Student: The target is ribonuclease VapC, from Actinomycetota. Its structures and the binding outcomes we discuss are computed, estimated from predicted interface scores, and nobody has measured them.
Target sequence: MTSRPVVYVDTSALGALLIDRPESEALLAWLDLDAATLVSSDLLEAELRRLAIREGLDQADVTALLDGVSLAALDRAVFRNAGLLPMPYLRALDALHLEAAIRLDADAVLTYDRRLGEAADAAGLGVIAPGTARHRPA
Starting binder sequence: NEEVKEKLKELKKEAKEHAKENGESEYEAEDDLYDIIDEVELFGDINDPATIQAFLADARSLGITDEELALEFLRLYFGN

Predicted complex (target, then binder):
């Protein structure tokens, strides 16, 4: 009687698969379990493609990563509600990610960003960060 | 552009050194720098002084205190 959890992924998470980071191996192992439905928003695509340009990486690698993630558009309501989120420490892009996660009814966020993780936890979502002490499986 | 890459490298160095001094992740600091650049690029107006001042304030919070470096980066990166 269980459906796969819906997990919203942000740029810090998928960026760890483009740029070798200490967490990359643990993240790959977690993804290999194929235990979650991965969702995000069009903001993720924009951020990852800009990351690839800045780091001189192949856009085809970004495309391949995004093939595994369902992307939602950000409409006016998401912008309004992100602006209303009460966490003063949350930067605008992270607020958009969190609001998109809430709108998509995600069970957890997959992120290595401490502030987004703290805000997600405060909003009642799980926080997934394989390879870190902050990892709280959904 | 080589000059843009050099200025970005210098900004990364400042942010990562600040994170290191505070016992924070250097990788997270790099991601934070990219986030504030993305905020300007995706939602800002480089010709609006308010956008520039918000970027400088955010950069300062990351430990980037060399405002001339930050301004030169913006000028080069955005073609102004």
């Amino acid at each position: 009687m269980t459906s796969r959890p819906v997990v919203y992924v942000d740029t810090s998470a998928l960026g760890a698969l483009l740029i070798d980071r200490p967490e990359s191996e643990a993240l790959l192992a977690w993804l290999d379990l194929d235990a979650a439905t991965l969702v995000s928003s069009d903001l993720l695509e924009a951020e990852l493609r800009r990351l690839a340009i800045r780091e001189g990486l192949d856009q085809a690698d970004v495309t391949a990563l995004l093939d595994g993630v369902s992307l939602a558009a950000l409409d006016r309501a998401v912008f309004r509600n992100a602006g209303l989120l009460p966490m003063p420490y949350l930067r605008a892009l992270d607020a958009l990610h969190l609001e998109a996660a809430i709108r998509l009814d995600a069970d957890a966020v997959l992120t290595y960003d401490r502030r987004l993780g703290e805000a997600a936890d405060a909003a009642g979502l799980g926080v997934i960060a394989p390879g870190t002490a902050r990892h709280r499986p959904a | 552009n080589e000059e843009v890459k050099e200025k970005l490298k210098e900004l990364k160095k400042e942010a990562k050194e600040h994170a290191k001094e505070n016992g924070e992740s250097e990788y997270e600091a790099e991601d934070d720098l990219y986030d504030i650049i993305d905020e300007v690029e995706l939602f800002g107006d480089i010709n609006d002084p308010a956008t520039i001042q918000a970027f400088l304030a955010d950069a300062r919070s990351l430990g980037i205190t060399d405002e001339e470096l930050a301004l030169e980066f913006l000028r080069l990166y955005f073609g102004n």

Student: The first variant carries a single substitution, p.Glu39Asp, on the binder's helix 2. What does it do?

Tutor: It is a poorer predicted binder than the starting design, which therefore stays the running best. Glu39 lies only lightly against the target's Ala92 and Leu93, and Asp39 does much the same, with a slight touch on Arg91. Elsewhere, the binder's Leu42 loses its packing on the target's Ala46, and the binder's Asp58 loses its salt bridge with Arg91. Asp is one carbon shorter than Glu, but the contacts at position 39 hardly explain the drop.

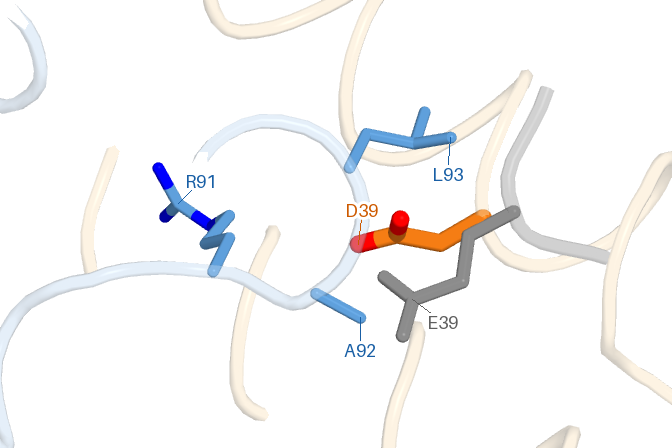
p.Glu39Asp near the target's Arg91, Ala92 and Leu93, with the old side chain in gray, the new one in orange and the target in blue. Dashes in these pictures mark polar contacts in a single prediction; the text counts only contacts that most of the models share.

Student: The next variant has four substitutions: p.Glu28Trp and p.Phe43Glu on helix 2, p.Asp58Tyr on helix 3 and p.Tyr77Gln on helix 4. How does it compare?

Tutor: Predicted affinity falls a long way, and the starting design is kept. The model cannot settle on how this variant sits, so there are no new contacts to read. What is at stake is clearer. Glu28 forms a salt bridge with the target's Arg114 and hydrogen-bonds to its backbone, Phe43 packs among Leu43, Phe79, Leu93 and Leu96, Asp58 pairs with Arg91, and Tyr77 hydrogen-bonds to Arg50 and Arg54. A charged Glu probably suits that greasy pocket badly, but with four changes at once the blame can't be assigned.

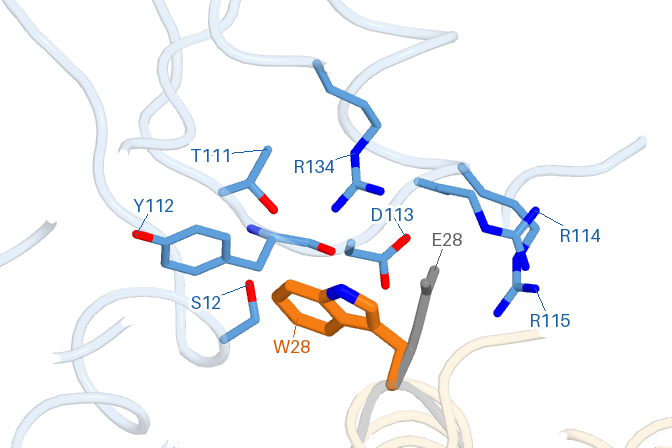
p.Glu28Trp laid onto the earlier design's pose, near the target's Tyr112, Asp113, Arg114 and Arg115.

Student: Now p.Tyr27Asp alone, on helix 2. Does an acid work in place of that ring?

Tutor: It makes next to no difference by the model, so the starting design remains the running best. Tyr27 packs on the target's Arg21 and Pro22. Asp27 gives up Pro22 but gains a salt bridge with Arg21, while coming close to Glu23, which is also negative. The likely reading is a trade: a new charge pair offsets the lost ring contact and the nearby like charge.

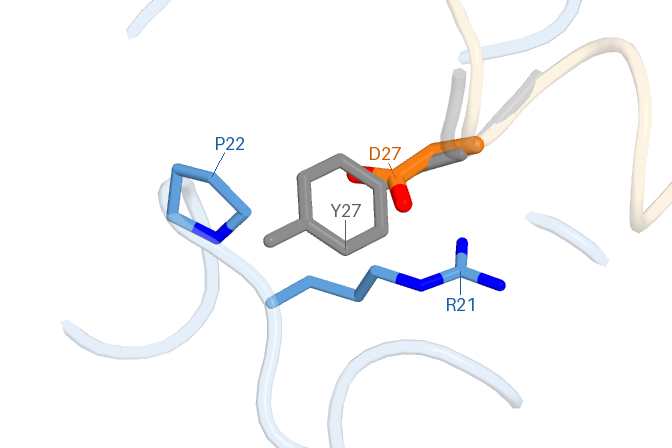
p.Tyr27Asp beside the target's Arg21 and Pro22.

Student: Another single substitution on helix 2: p.Tyr34Asn. A large ring becomes a small polar group. What follows?

Tutor: This variant is a better predicted binder, and it becomes the running best. Tyr34 packs on the target's Leu51, Arg54 and Glu55 and hydrogen-bonds to Glu55; Asn34 keeps only a hydrogen bond to Arg54. The neighbours shift too. The binder's Glu30 is no longer close to Glu55, whose charge it shares, and Tyr77 now packs on Arg54 instead of hydrogen-bonding to it. Fewer contacts but a better prediction suggests that a small polar side chain suits this charged spot more than a bulky ring does.

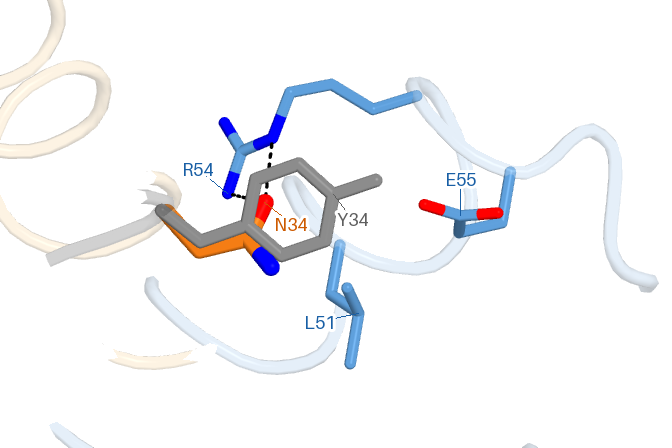
p.Tyr34Asn near the target's Leu51, Arg54 and Glu55.

Student: With Asn34 in place, the next variant makes p.Asp35Lys, reversing a charge on helix 2. Is that tolerated?

Tutor: More than tolerated: predicted binding is stronger, and Lys35 joins Asn34 in the running best. Asp35 packs on the target's Leu93 but sits close to Glu47, Asp94 and Asp113, all negative like itself. Lys35 instead forms salt bridges with Asp94 and Asp113 and packs on Asp94. It does lie near the positive Arg115, and Glu28 loses its hydrogen bond to the backbone of Arg114. Swapping repulsion for attraction is the probable reason for the gain.

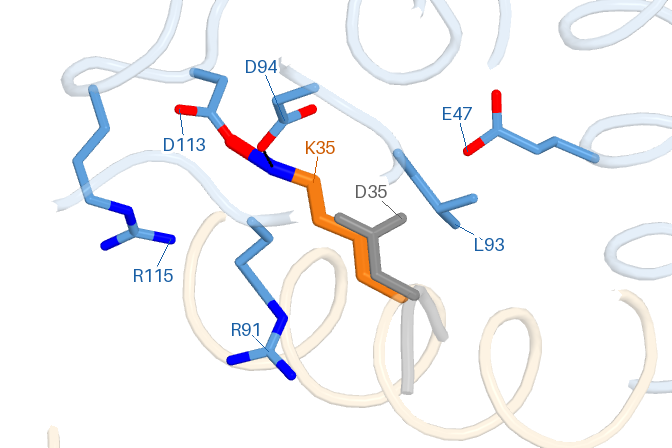
p.Asp35Lys among the target's Glu47, Leu93, Asp94, Asp113 and Arg115.

Student: Next is p.Leu42Trp, also on helix 2. Leu42 packs on the target's Ala46. What does a much larger aromatic side chain do?

Tutor: The variant is less likely to bind, by the model, so Leu42 stays. Trp42 actually reaches more of the target, packing on Leu43, Ala46, Glu47, Arg50 and Leu93. Its neighbours pay for it, though: Glu41 loses its packing on Arg50 and its salt bridge with Arg54, and Phe43 loses its contact with Phe79. Glu28 regains its hydrogen bond to the backbone of Arg114, which is evidently not enough. The ring's size may be what disturbs the residues beside it.

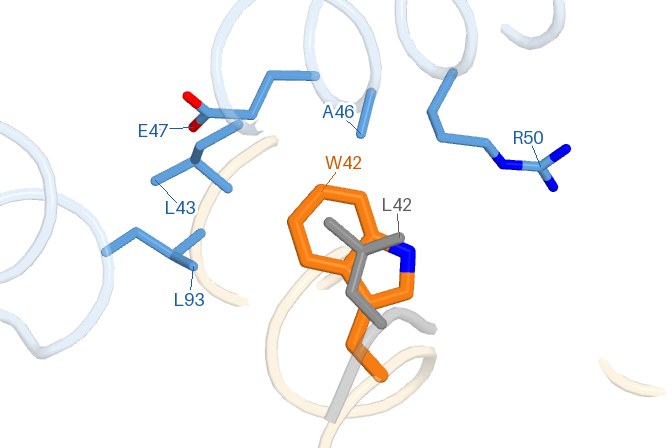
p.Leu42Trp near the target's Leu43, Ala46, Glu47, Arg50 and Leu93.

Student: Four substitutions again, all on helix 2: p.Tyr27Arg, p.Asp31Glu, p.Ile36Leu and p.Glu39Asp. How do they fare together?

Tutor: Predicted binding is far weaker, and the running best is unchanged. Arg27 gains a salt bridge with the target's Glu23 and a hydrogen bond to the backbone of Ser12, and packs on Tyr112, but it sits against Arg21, a like charge. Glu31 packs on Ser12 and loses Asp31's salt bridge with Arg21, which Glu30 picks up. Leu36 packs on Arg91, which Ile36 only grazes. Asp39 keeps its contact with Leu93 but loses the salt bridge that Glu39 makes with Arg91 in the running best. Lost charge pairs may contribute, but the four effects can't be separated.

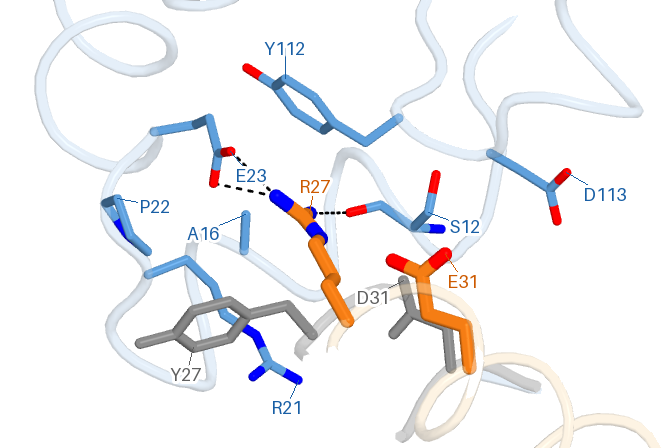
p.Tyr27Arg and p.Asp31Glu near the target's Ser12, Arg21, Pro22, Glu23 and Tyr112.

Student: This variant combines p.Ile37Phe, p.Glu39Ala and p.Phe43Tyr on helix 2 with p.Tyr77Ser on helix 4. What is the prediction?

Tutor: It is a much poorer predicted binder, so none of these changes is kept. Again the model finds no reliable placement. In the running best, Ile37 packs on the target's Arg54, Glu39 pairs with Arg91 and packs on Leu93, Phe43 packs on Phe79 and Leu93, and Tyr77 hydrogen-bonds to Arg50 while packing on Arg54. Ala39 cannot form a salt bridge, and Ser77 has no ring to pack, but which loss matters most remains open.

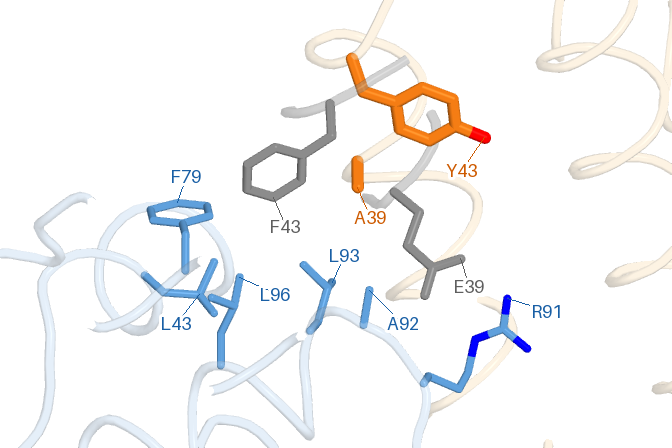
p.Phe43Tyr and p.Glu39Ala laid onto the earlier design's pose, near the target's Phe79, Arg91, Leu93 and Leu96.

Student: The next four are spread out: p.Leu8His on helix 1, p.Glu28Ala and p.Lys35His on helix 2, and p.Asp58Val on helix 3. Do they help?

Tutor: No, predicted affinity drops steeply, and the running best stands. His8 still packs on the target's Arg54, as Leu8 does. Ala28 has no lasting contact where Glu28 packs on Arg114. His35 packs on Leu93 and Asp94 and hydrogen-bonds to Asp94, but Lys35's salt bridges with Asp94 and Asp113 are gone. Val58 merely brushes Arg91, which Asp58 holds by a salt bridge. Glu30 gains a salt bridge with Arg21, while Glu41 loses its one with Arg54 and Leu42 its packing on Ala46. Several charge pairs vanish together, a plausible cause that can't be pinned on one position.

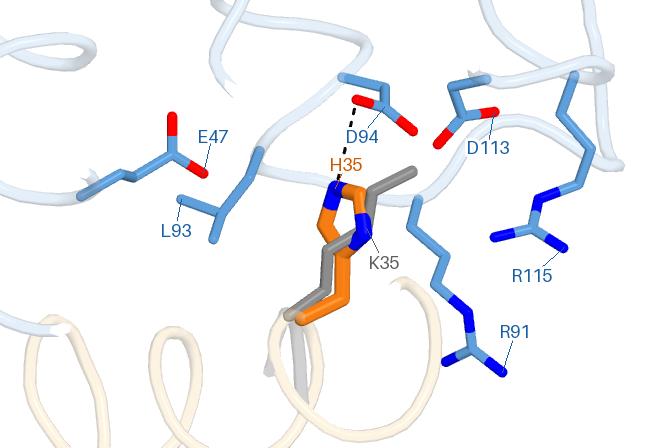
p.Lys35His near the target's Leu93, Asp94, Asp113 and Arg115.

Student: All on helix 2 now: p.Asn34Tyr, p.Lys35Asp, p.Asp38Glu and p.Leu42Ile. The first two restore the starting residues. What happens?

Tutor: The model expects this variant to bind much more weakly, and Asn34 and Lys35 stay. It gives no trustworthy pose, so the new contacts are unknown. The running best has Asn34 hydrogen-bonded to the target's Arg54, Lys35 paired with Asp94 and Asp113, Asp38 paired with Arg54 though close to Glu47, and Leu42 packed on Ala46. Undoing two helpful changes fits a decline, but Glu38 and Ile42 may also take part.

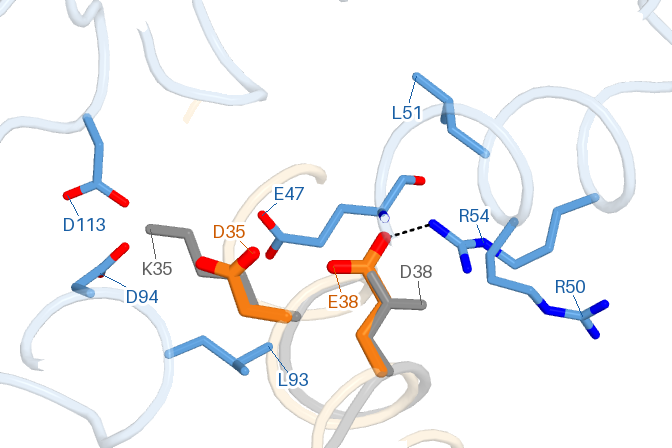
p.Lys35Asp and p.Asp38Glu near the target's Glu47, Arg54, Asp94 and Asp113.

Student: Next, p.Ser25Asp alone, in the loop before helix 2. Does an added negative charge matter there?

Tutor: Hardly: the prediction stays level, and the running best keeps Ser25. Ser25 only grazes the target's Arg21, and Asp25 makes no steady contact at all. Nearby, Glu30 gains a salt bridge with Arg21 but comes close to Glu55. Those two effects may roughly cancel.

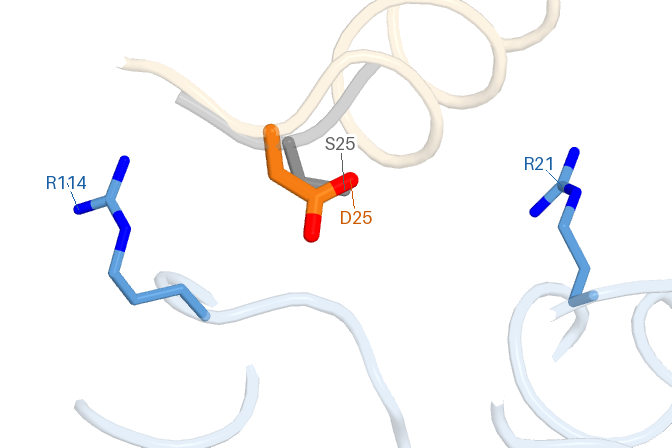
p.Ser25Asp near the target's Arg21 and Arg114.

Student: And p.Asp32Trp, on helix 2? Asp32 forms a salt bridge with the target's Arg115 but also lies near Asp113.

Tutor: That is a poorer predicted binder, so Asp32 is retained. Trp32 packs on Arg91 and Arg115 and removes the like charge beside Asp113, yet the salt bridge with Arg115 goes. Lys35 is no longer close to Arg115, and Leu42 loses its packing on Ala46. The inference is that an acid facing Arg115 is worth more than a neutral ring resting on it.

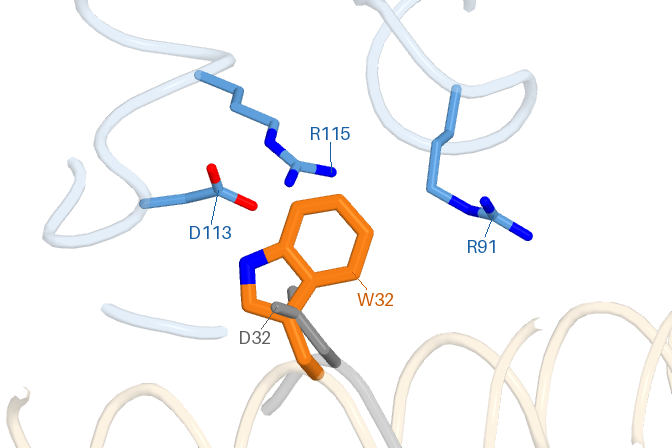
p.Asp32Trp near the target's Arg91, Asp113 and Arg115.

Student: Back to position 27, with p.Tyr27Phe. The substitution removes only a hydroxyl. Does the model notice?

Tutor: Barely, if at all; predicted affinity holds steady and Tyr27 stays in the running best. Phe27 packs on the target's Arg21 and Pro22 exactly as Tyr27 does. The hydroxyl makes no listed contact with the target, so losing it probably costs little.

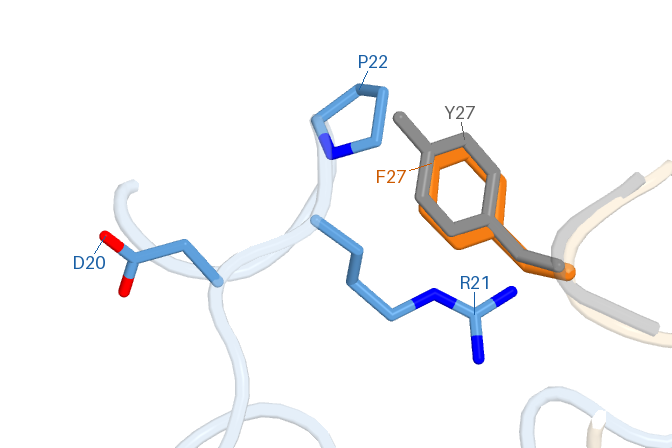
p.Tyr27Phe beside the target's Asp20, Arg21 and Pro22.

Student: Four more together: p.Glu24Ile and p.Asn47Asp in loops, p.Asn34Tyr and p.Glu39Asp on helix 2. What is the outcome?

Tutor: A large loss in predicted binding, leaving the running best as it is. Positions 24 and 47 have no steady target contact before or after. Tyr34 regains its packing on the target's Leu51, Arg54 and Glu55 and its hydrogen bond to Glu55, but Asn34's hydrogen bond to Arg54 is lost. Asp39 just grazes Ala92 and Leu93, without Glu39's salt bridge to Arg91. Glu30 again nears Glu55, and both Leu8 and Tyr77 stop packing on Arg54. Tyr34 and Asp39 each do worse alone in the starting design's setting, so both are suspects, though neither is isolated here.

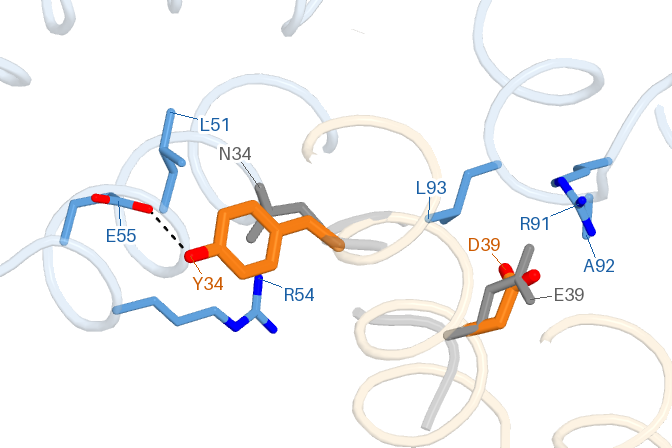
p.Asn34Tyr and p.Glu39Asp near the target's Leu51, Arg54, Glu55, Arg91 and Leu93.

Student: This variant has p.Leu8Phe on helix 1, p.Ser25Asp in the loop, and p.Asp38Phe and p.Leu42Trp on helix 2. Two of these have been tried alone. How does the set do?

Tutor: It is predicted to bind more tightly, and all four substitutions enter the running best. Phe8 packs on the target's Glu55 as well as Arg54. Phe38 gives up Asp38's salt bridge with Arg54, and its closeness to Glu47, to pack on Leu43, Ala46, Glu47, Arg50 and Leu93. That is the patch Trp42 covers when introduced alone; here Trp42 packs on Ala46 and Arg50. Asp25 lies near Glu23, a like charge, Lys5 gains packing on Glu55, and Glu30 pairs with Arg21 while nearing Glu55. Lys35 loses its packing on Asp94. An aromatic ring on a partly greasy patch is a sensible explanation, but the set doesn't say which substitution earns the gain.

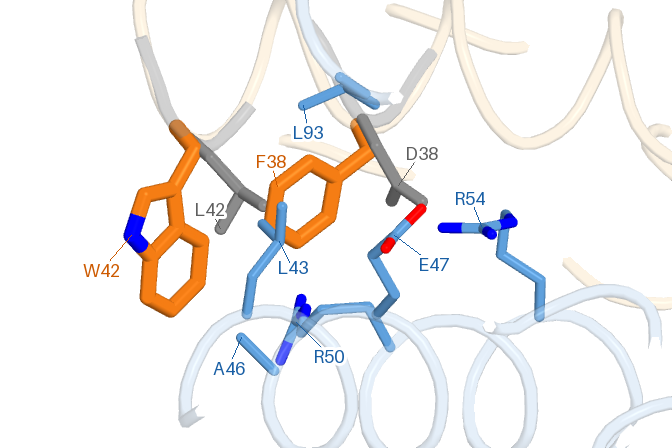
p.Asp38Phe and p.Leu42Trp near the target's Leu43, Ala46, Glu47, Arg50 and Leu93.

Student: From that new running best, the next variant makes p.Glu28His, p.Asn34Asp and p.Lys35Asn on helix 2, and p.Tyr77Lys on helix 4. Is it an improvement?

Tutor: No, it is far less likely to bind, by the model, and the running best holds. No dependable pose comes out. The residues replaced are busy ones: Glu28 pairs with the target's Arg114, Asn34 hydrogen-bonds to Arg54, Lys35 pairs with Asp94 and Asp113, and Tyr77 hydrogen-bonds to Arg50 and Arg54. Lys77 would bring a positive charge towards two arginines, and Asn35 has no charge to offer the acids. Either could hurt, but nothing separates them.

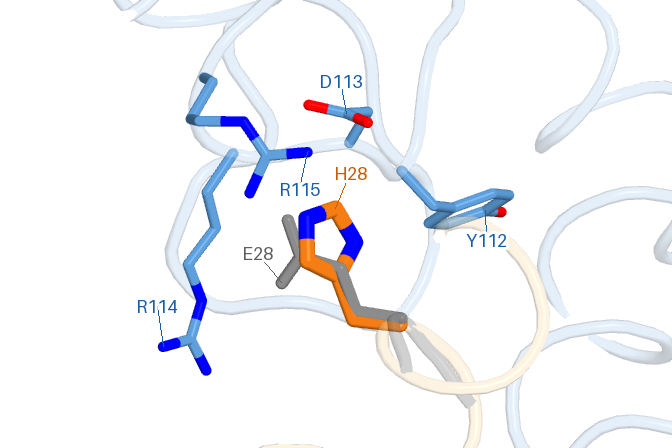
p.Glu28His laid onto the earlier design's pose, near the target's Asp113, Arg114 and Arg115.

Student: Four on helix 2: p.Lys35Arg, p.Ile37Phe, p.Glu41Ile and p.Phe43Tyr. Lys35Arg at least keeps its charge. Does the group work?

Tutor: It does not; predicted affinity falls sharply and nothing is carried forward. The model has no confidence in any placement. Lys35 pairs with the target's Asp94 and Asp113, Ile37 packs on Arg54, Glu41 forms a salt bridge with Arg50, and Phe43 packs on Phe79 and Leu93. Ile41 certainly can't replace that salt bridge, but its share of the loss is unknown, as is Arg35's.

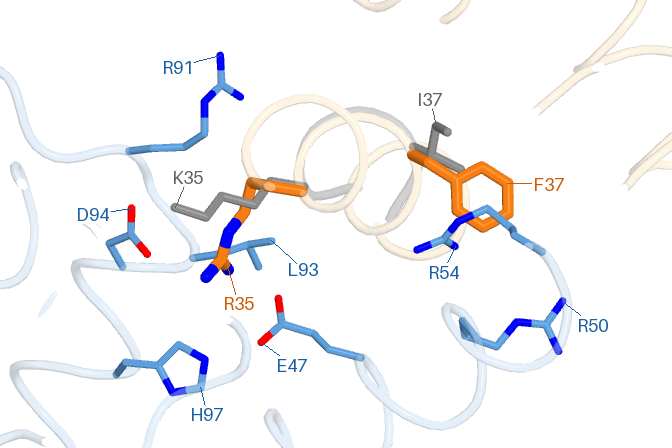
p.Lys35Arg and p.Ile37Phe laid onto the earlier design's pose, near the target's Arg54, Leu93 and Asp94.

Student: A single change now: p.Trp42Phe, one aromatic for a smaller one. What changes?

Tutor: Nothing that the prediction registers, so Trp42 remains in the running best. Phe42 packs on the target's Ala46 and Arg50, just as Trp42 does. With Phe38 alongside, either ring seems to fill the role.

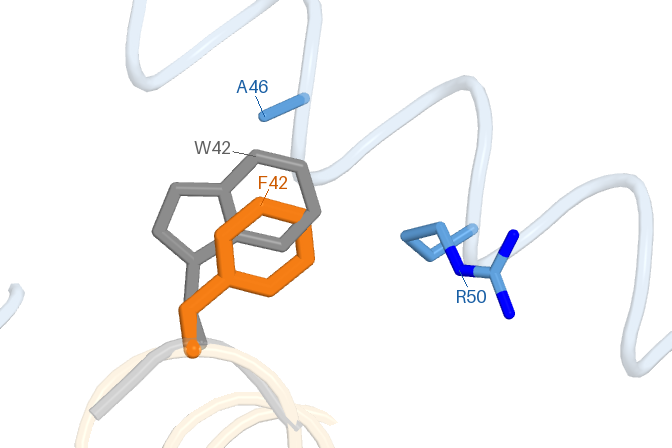
p.Trp42Phe near the target's Ala46 and Arg50.

Student: And p.Phe38Tyr, which adds just a hydroxyl?

Tutor: Predicted binding is much weaker, and Phe38 stays. Tyr38 gains hydrogen bonds to the target's Arg54 and to the backbone of Glu47, and packs on Glu47, Arg54 and Leu93. It loses Leu43, Ala46 and Arg50. Around it, Trp42 picks up Glu47 and Leu93, Glu39 lets go of Leu93, and Lys35 packs on Asp94 rather than Leu93. The polar hydroxyl probably draws the ring off the greasy part of the patch, though so large a fall is more than the contacts fully explain.

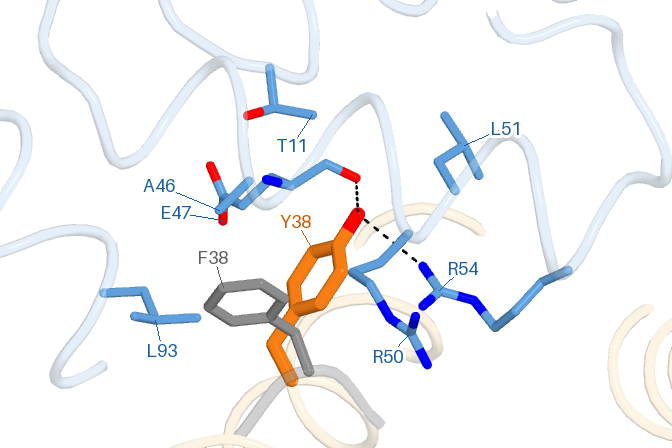
p.Phe38Tyr near the target's Ala46, Glu47, Arg50, Arg54 and Leu93.

Student: So which design comes out on top?

Tutor: The one holding Phe8, Asp25, Asn34, Lys35, Phe38 and Trp42. It is a far better predicted binder than the starting design, and the model is confident of its interface.
Final binder sequence: NEEVKEKFKELKKEAKEHAKENGEDEYEAEDDLNKIIFEVEWFGDINDPATIQAFLADARSLGITDEELALEFLRLYFGN

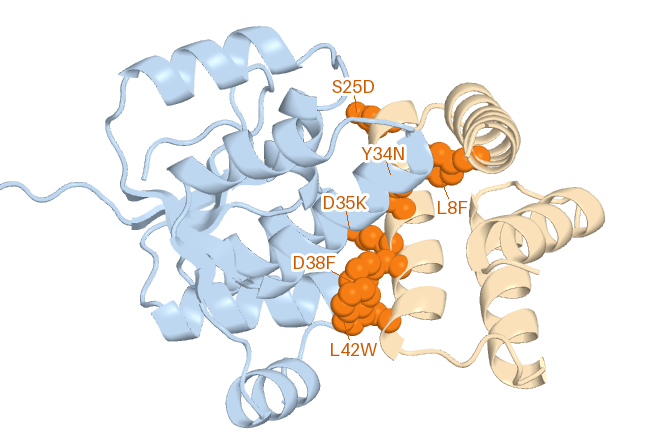
The whole final complex, with the target in pale blue, the binder in pale orange and the side chains that differ from the start as orange spheres.

Student: What does this target want from a binder, then?

Tutor: The predictions favor a helix 2 that matches charges at its edges and sets aromatic rings on the greasy patch. At position 38 they favor Phe on the target's Leu43, Ala46 and Leu93, and clearly disfavor Tyr. At 42, Trp and Phe are equivalent beside Phe38, but Trp beside Asp38 does worse than Leu.

Position 35 wants a positive side chain for Asp94 and Asp113. Lys beats Asp there; His, Asn and Arg appear only in groups that fail, so they are unproven. Position 34 favors small, polar Asn over Tyr.

The target's many arginines call for acids. Asp32, facing Arg115, is preferred to Trp, and Glu39, near Arg91, to the shorter Asp. Glu28, Glu41 and Asp58 also pair with arginines, and Phe43 fills a pocket by Phe79 and Leu93, but these are altered only in groups, so keeping them is prudent, not proven. The same goes for Ile37 and Tyr77, by Arg54. Position 27 is forgiving: Tyr, Phe and Asp come out level. So is 25, where Ser and Asp do.

What to avoid, on these predictions, is an acid at 35 beside the target's own acids, a bulky ring at 34, a hydroxyl on the ring at 38, and the loss of the acid at 32.